Minibinder design against a bacterial PadR domain

The binder covered a surface made of helices, strands and loops on the N-terminal domain of a bacterial PadR transcription regulator. It was an 81-residue minibinder that faced this surface with its helices 1 and 3. All structures and outcomes here were computed by structure prediction, and no binding was measured.

Target sequence: MWWDDSALLGEFEQLVLLALLRLGSGAYGAAIRREIEARAGRRLSTSMAYVTLQRLEAKGLVCSYVGDPTRSRGGRRRKHYLMHDAGRRALVRACRTFTAMAEGLEPELTGAHDA

Starting binder sequence: EGFESLDDLAQEVFELAMSADESALDGLKELRERGFKIRERIIKENGKLSKEQEADFKALMEFIAITYKELIKNLKKKAAQ

This is the structural model for those sequences.
Amino acid sequence: MWWDDSALLGEFEQLVLLALLRLGSGAYGAAIRREIEARAGRRLSTSMAYVTLQRLEAKGLVCSYVGDPTRSRGGRRRKHYLMHDAGRRALVRACRTFTAMAEGLEPELTGAHDA
Amino acid sequence: EGFESLDDLAQEVFELAMSADESALDGLKELRERGFKIRERIIKENGKLSKEQEADFKALMEFIAITYKELIKNLKKKAAQ
């Protein structure tokens, strides 16, 4: 079996892609970071968020554009990220793999059978 | 104004990445040095970095390194045109 390294997702890459899917188009790094912290309790620094997004873009899994500053308050440009179709496919594959490996382990993973 | 933080530096790395100018390479080197100075200040004041601060510093250094490599790559493409 061959692994395509461009298709393999690290933990933070999976979380970022999931956050993008939940937030929809036009998501910026700070919004992605806040979504991950709120949903998964995982703290990400600003640098980690940008590193992860840069890695995903380099793999062709997301794409980006710089928003028009014409109406932005404060004048700051924001880089917006969109999930590429390849990114969606990689995320679905990762989720299916995890679900298949976890099948039948719900008692162990939830702790319901320790009692 | 507030104290310079690792997150403040991360924003400057992003802005240099968007410039795509040869001068941005020197700017990234300066940001790396400023990051180490912040780390040294925290250690002098608190004795050590917290686990969160260690992770933030490591991520900043990686962000600078990736940005630097990508900027060199893009500048070489422009020079070859």
């Amino acid at each position: 079996m061959w692994w395509d390294d461009s298709a393999l997702l690290g933990e933070f890459e999976q979380l970022v892609l999931l956050a993008l899917l939940r937030l929809g188009s036009g998501a910026y790094g700070a919004a992605i970071r806040r979504e991950i912290e709120a949903r998964a309790g995982r703290r990400l620094s600003t640098s980690m968020a940008y590193v992860t997004l840069q890695r995903l873009e380099a793999k062709g899994l997301v794409c980006s554009y710089v928003g028009d500053p014409t109406r932005s308050r404060g004048g700051r440009r924001r880089k917006h990220y969109l999930m590429h179709d390849a990114g969606r496919r990689a995320l679905v594959r990762a989720c299916r793999t995890f679900t298949a490996m976890a099948e039948g382990l719900e008692p162990e993973l939830t702790g319901a059978h320790d009692a | 104004e507030g104290f310079e933080s690792l997150d403040d530096l991360a924003q400057e790395v992003f802005e240099l990445a968007m410039s795509a100018d040869e001068s941005a390479l020197d700017g990234l080197k300066e940001l790396r040095e400023r990051g180490f100075k912040i780390r040294e200040r925290i250690i002098k004041e608190n004795g050590k970095l917290s686990k969160e601060q260690e992770a933030d510093f490591k991520a900043l250094m990686e962000f600078i390194a990736i940005t630097y490599k990508e900027l060199i790559k893009n500048l070489k493409k422009k020079a070859a045109q």

All mutations were in the binder. Each round was built on and compared with the parent, the best design up to that point.

Round 1 tested D56→H, which was predicted to be harmful. In helix 3, the aspartate had rested against target S45; with histidine there, the model could not place the binder with confidence. A bulkier, largely neutral ring may have suited the spot less well than a short acid.

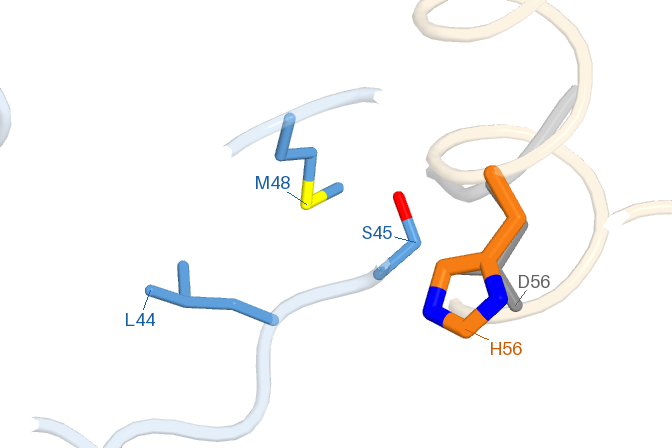
D56→H near target L44, S45 and M48, with the old side chain in gray, the new one in orange and target residues in blue. Only one of the repeated predictions is pictured each time, with dashes for its possible hydrogen bonds; only those that persist from model to model count as bonds in the text.

In round 2, M18→E ranked about level with the parent, which was retained. Methionine and glutamate both lay against target V66 from helix 1, suggesting that the glutamate's carbon stem could stand in for a hydrophobic side chain.

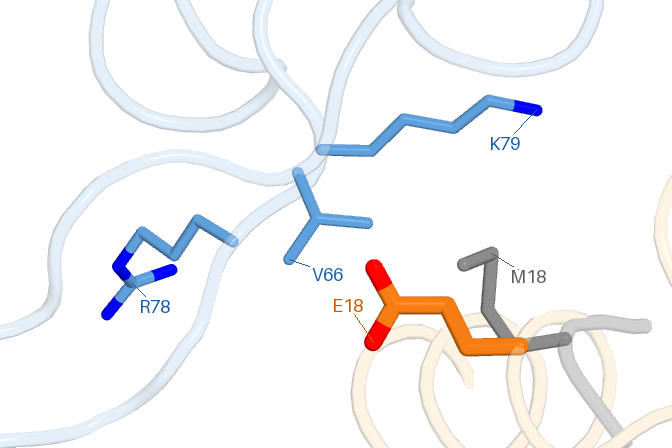
M18→E near target V66, R78 and K79.

Round 3 combined D56→L + E70→K, and the design was far less likely to bind, by the model. In helix 3, D56 had touched target S45, while E70 had no consistent partner. No reliable pose emerged. Together the mutations made the binder more positive, plausibly a poor match for an arginine-rich surface, but their effects could not be separated.

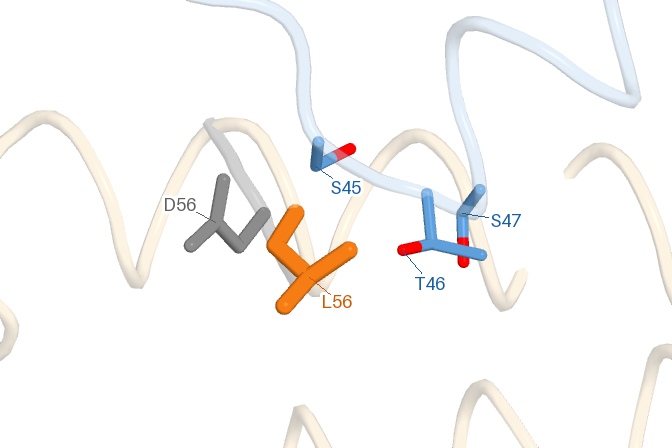
D56→L, overlaid on the parent's pose, near target S45, T46 and S47.

With L60→M in round 4, the modelled interaction got weaker. This helix 3 leucine had only grazed target S47, yet the methionine variant had no dependable placement. So slight a contact did not explain the loss.

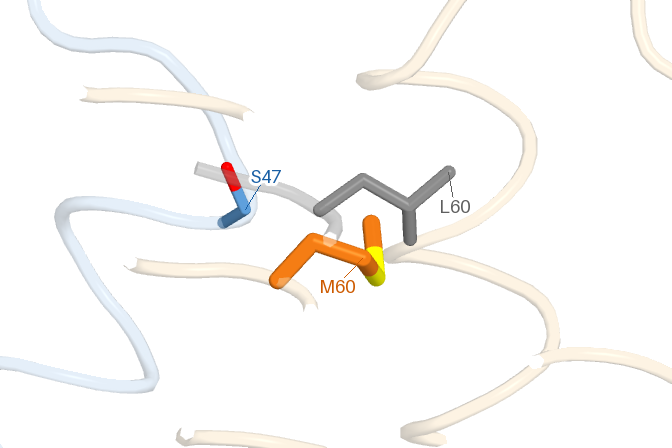
L60→M near target S47.

The round 5 pair, D7→N + A59→I, was expected to reduce affinity. D7 in helix 1 had hydrogen-bonded to target T46, including its backbone, and A59 in helix 3 had sat against target S47 and M48. The variant's pose was uncertain. An amide accepts hydrogen bonds less strongly than a carboxylate, and isoleucine needs more room than alanine, so either could have been responsible.

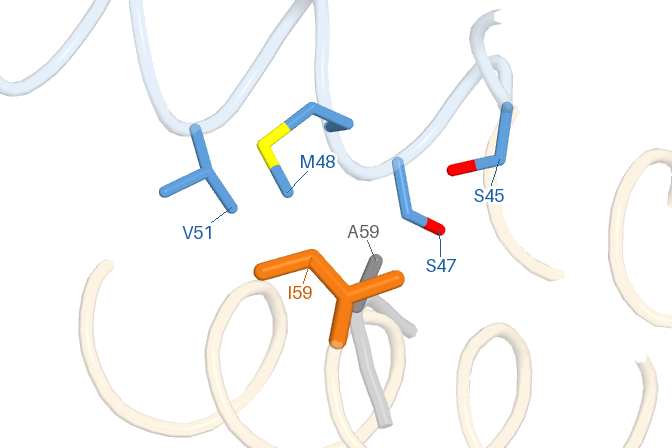
A59→I near target S45, S47, M48 and V51.

Round 6 introduced Q11→E, which was expected to enhance affinity and became the new parent. The helix 1 glutamine had brushed target Y50 and R76, and the glutamate lightly touched target A30, T46, Y50 and R78. Elsewhere, salt bridges formed from binder D7 to target R33 and from binder E15 to target R76, while binder F14 came off target Y50. The added negative charge may have settled helix 1 more favorably among the arginines.

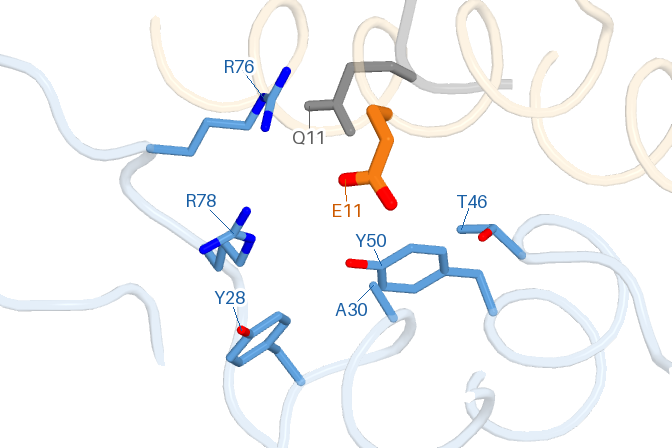
Q11→E near target Y28, A30, T46, Y50, R76 and R78.

In round 7, E15→Q + D56→Q ranked far worse. The glutamines still lay against target R76 and S45, respectively, but the salt bridges from E15 in helix 1 to target R76 and from D56 in helix 3 to target R43 were gone. Keeping the packing did not preserve the ranking, which suggested that charge mattered at one or both sites.

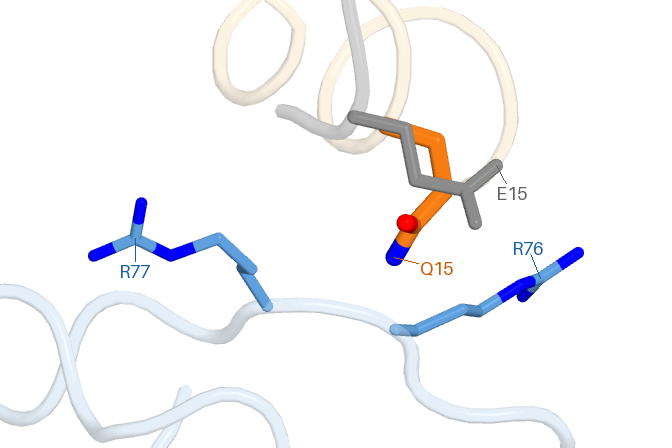
E15→Q near target R76 and R77.

M18→G, in round 8, weakened the modelled interaction. Methionine had covered target V66 and R77, whereas glycine only just reached R77. Binder F14 returned to target Y50, but binder D7 lost its salt bridge to target R33. Since glutamate had been tolerated here, the likely requirement was a side chain long enough to reach V66; glycine may also have loosened helix 1.

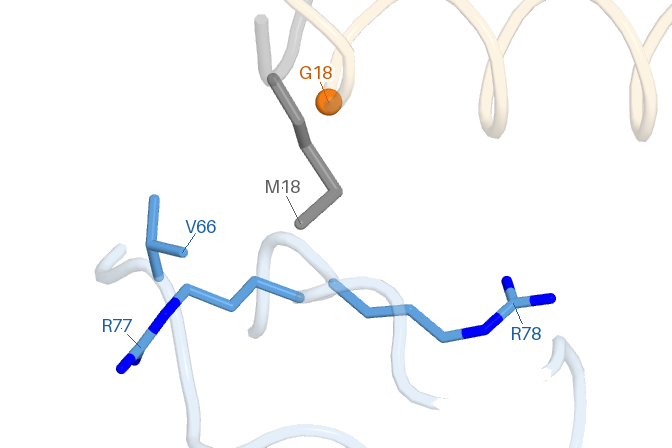
M18→G near target V66, R77 and R78.

Round 9 paired A59→S + F63→Q and was predicted to be very harmful. In the parent, A59 met target S47 and M48, and F63 lay on target Y50 and Q54. The model found no convincing arrangement for the variant. Making both helix 3 positions polar probably spoiled a hydrophobic contact surface, though neither mutation was tested alone.

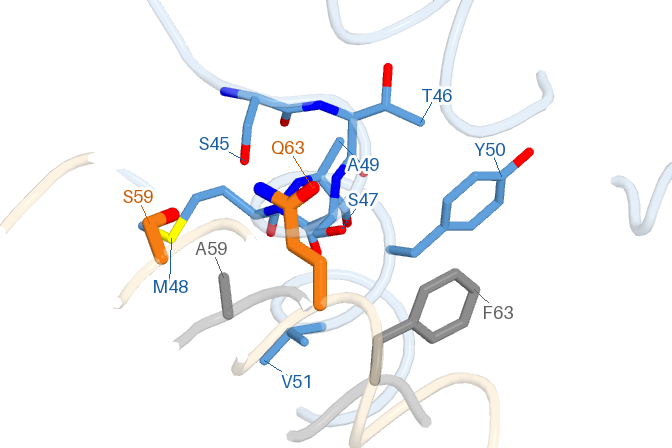
A59→S + F63→Q, overlaid on the parent's pose, near target S47, M48, Y50 and V51.

For A55→D + L60→Q in round 10, the modelled interaction got much weaker. In helix 3, A55 had no regular contact with the target and L60 merely skimmed target S47, so direct contacts did not account for the uncertain pose that resulted. With methionine also unfavorable at position 60, the leucine's shape may have supported the binder's own packing.

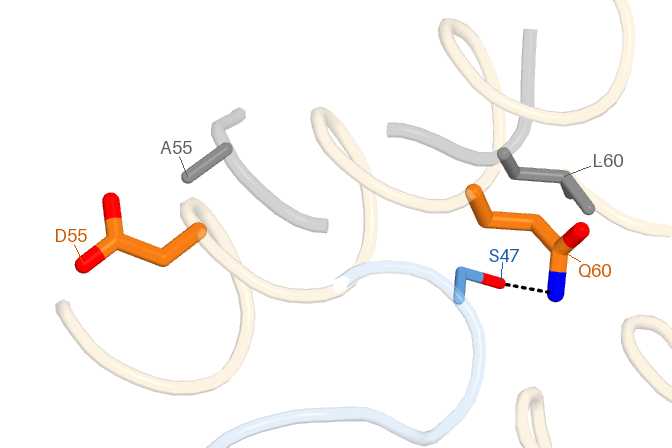
A55→D + L60→Q near target S47.

K48→E was predicted to be harmless in round 11, but offered no advantage and was not kept. Neither residue at this binder loop position held a contact with the target, although binder F14 gained one with target V66. Extra negative charge apparently did little away from the interface.

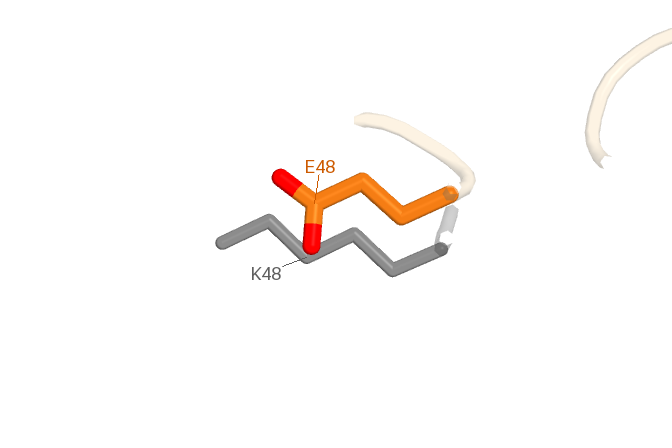
K48→E, with no target residue close enough to be drawn.

Round 12 brought L9→P + E62→M, which made the design far more likely to bind, by the model, and both mutations joined Q11→E in the parent. Position 9 in helix 1 had no lasting target contact before or after. In helix 3, methionine kept the glutamate's contact with target V51 but gave up its salt bridge to target R55. Binder D7 gained packing against target R33, a salt bridge to target R43 and a backbone hydrogen bond to target T46. Meanwhile binder A10, F14 and D56 drew away from target S47, R78 and S45, respectively. Methionine may have suited the valine better, or proline may have reshaped helix 1 around D7; the credit could not be divided.

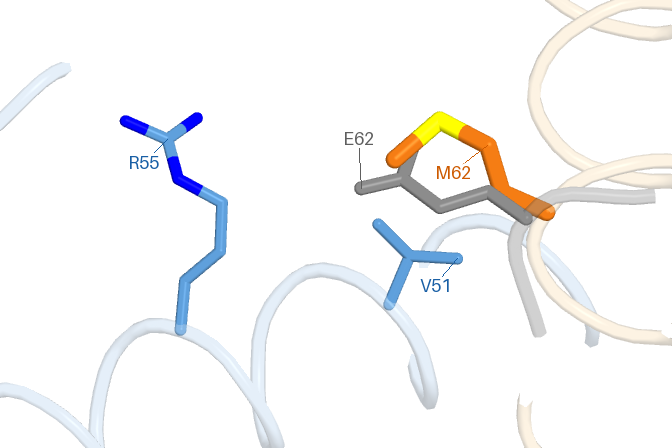
E62→M near target V51 and R55.

In round 13, E52→P + I66→L left predicted affinity essentially unchanged, and the parent stood. Both sites were in helix 3. Proline dropped the glutamate's glancing contact with target R43, while leucine covered target V51 and Q54 as isoleucine had, consistent with a site that accepted either hydrophobic shape.

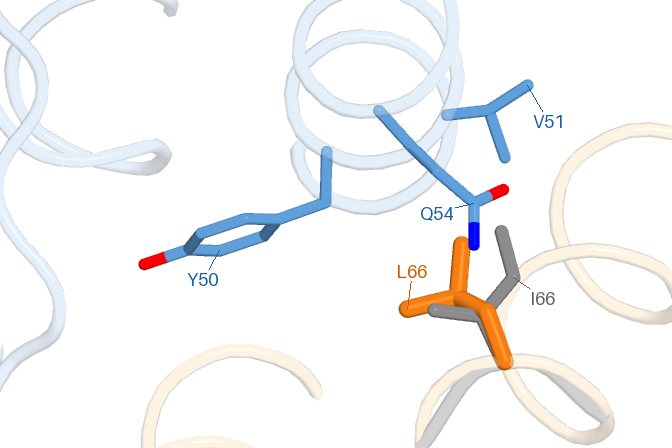
I66→L near target Y50, V51 and Q54.

E4→D ranked much the same as the parent in round 14 and was set aside. Both acids made only marginal contact with target R43 from helix 1, so side-chain length seemed unimportant there.

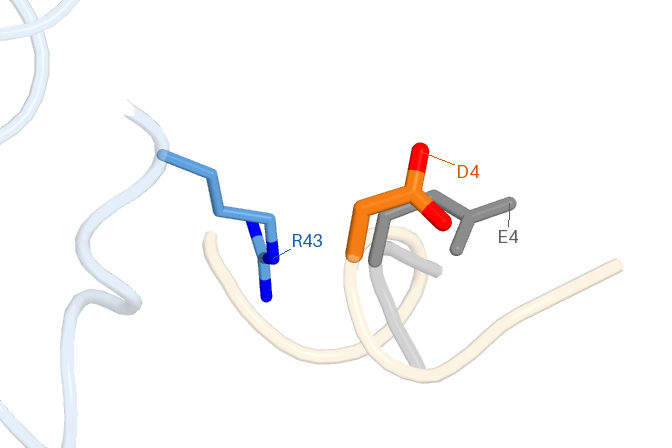
E4→D near target R43.

Round 15 tried F63→Y, which was predicted to be neutral and was not adopted. Tyrosine lay on target S47 and Y50 just as phenylalanine had, suggesting that this helix 3 site could accommodate a hydroxyl on the ring. In helix 1, E4 gained packing on target R43, while D7 and E11 lost packing on target T46 and Y28, respectively, and D8 lost its salt bridge to target R33.

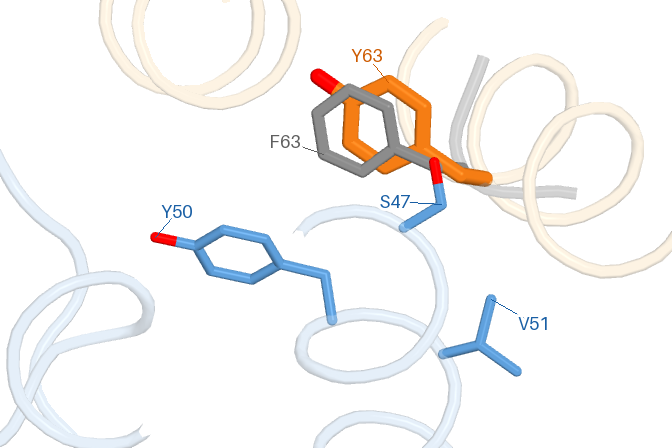
F63→Y near target S47, Y50 and V51.

With M62→I in round 16, the modelled interaction held steady, so methionine stayed. Isoleucine also met target V51, implying that this part of helix 3 did not need methionine's particular shape.

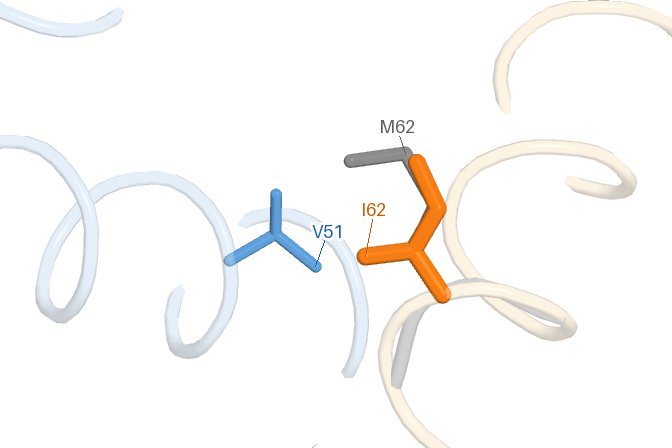
M62→I near target V51.

A55→P, in round 17, was expected to have little effect on affinity and was not carried forward. Alanine and proline each just touched target M48. Proline often disrupts helices, but may have been tolerated because it lay near the start of helix 3.

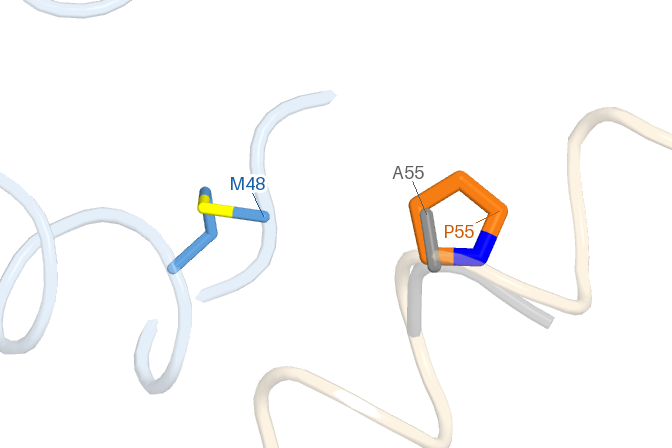
A55→P near target M48.

Round 18 combined E15→K + D56→Y and ranked worse. In helix 1, lysine still lay along target R76 and R78, but the glutamate's salt bridge to R78 gave way to neighboring positive charges. In helix 3, tyrosine touched target S45 in place of the aspartate's salt bridge to target R43. Binder D8 also lost its bridge to target R33, and binder E11 lost its packing on target Y28 and its hydrogen bond to the backbone of target A30. Poorer charge matching was a plausible cause.

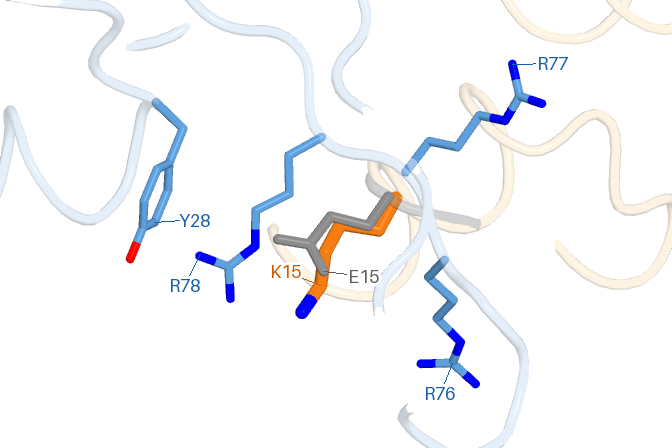
E15→K near target Y28, R76, R77 and R78.

In round 19, F3→W + D7→L was expected to reduce affinity sharply. In helix 1, F3 had scarcely reached target R43, but D7 had packed on target R33 and T46, formed a salt bridge with target R43 and hydrogen-bonded to T46. The variant could not be positioned reliably. Leucine's side chain can make none of those polar bonds, which made it the likelier cause, although the bulky tryptophan could not be excluded.

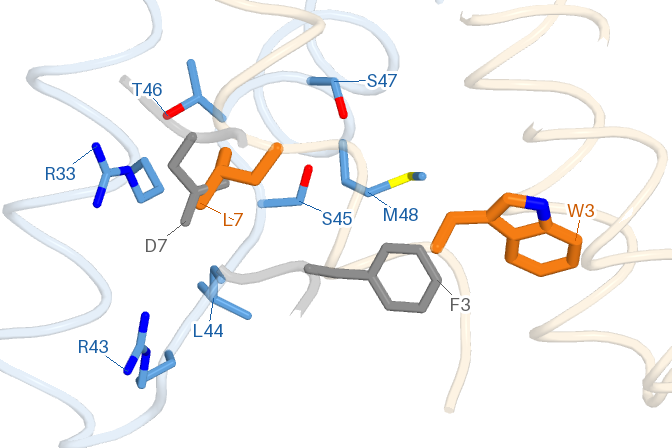
F3→W + D7→L near target R33, R43, S45 and T46.

The best design overall was the round 12 parent, carrying L9→P + Q11→E + E62→M. It ranked far better than the start and had a confidently predicted interface.

Final binder sequence: EGFESLDDPAEEVFELAMSADESALDGLKELRERGFKIRERIIKENGKLSKEQEADFKALMMFIAITYKELIKNLKKKAAQ

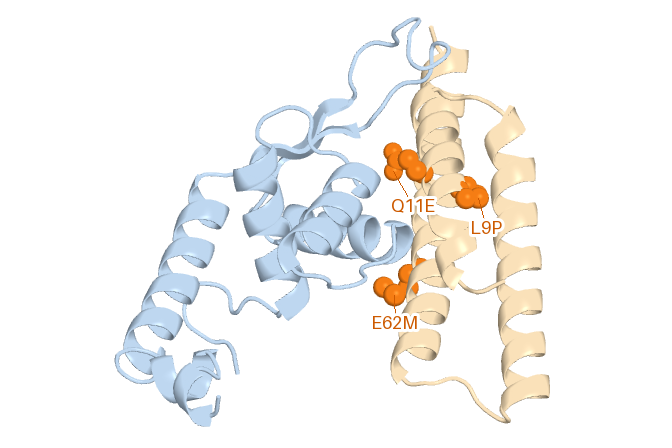
The whole final complex, with the target in pale blue, the binder in pale orange and side chains that differ from the start as orange spheres.

The predictions favored acidic binder residues facing the target's basic ones. In helix 1, D7 paired with target R43 and hydrogen-bonded to target T46, while D8, E12 and E15 paired with target R33, R76 and R78, respectively. Binder E11 hydrogen-bonded to target Y50 and the backbone of target A30. In helix 3, D56 and E70 paired with target R43 and K79.

Alongside these charges, the model favored a small binder residue at 59 against target S47 and M48, an aromatic ring at 63 against target S47 and Y50, hydrophobic side chains at 62 and 66 against target V51, and a long side chain at 18 against target V66. Binder F14, never varied, covered target Y50 and K79. The predictions argued against removing the acids at binder positions 7, 15 and 56, replacing L60, putting glycine at 18, or making 59 and 63 both polar, though much of that evidence came from paired mutations.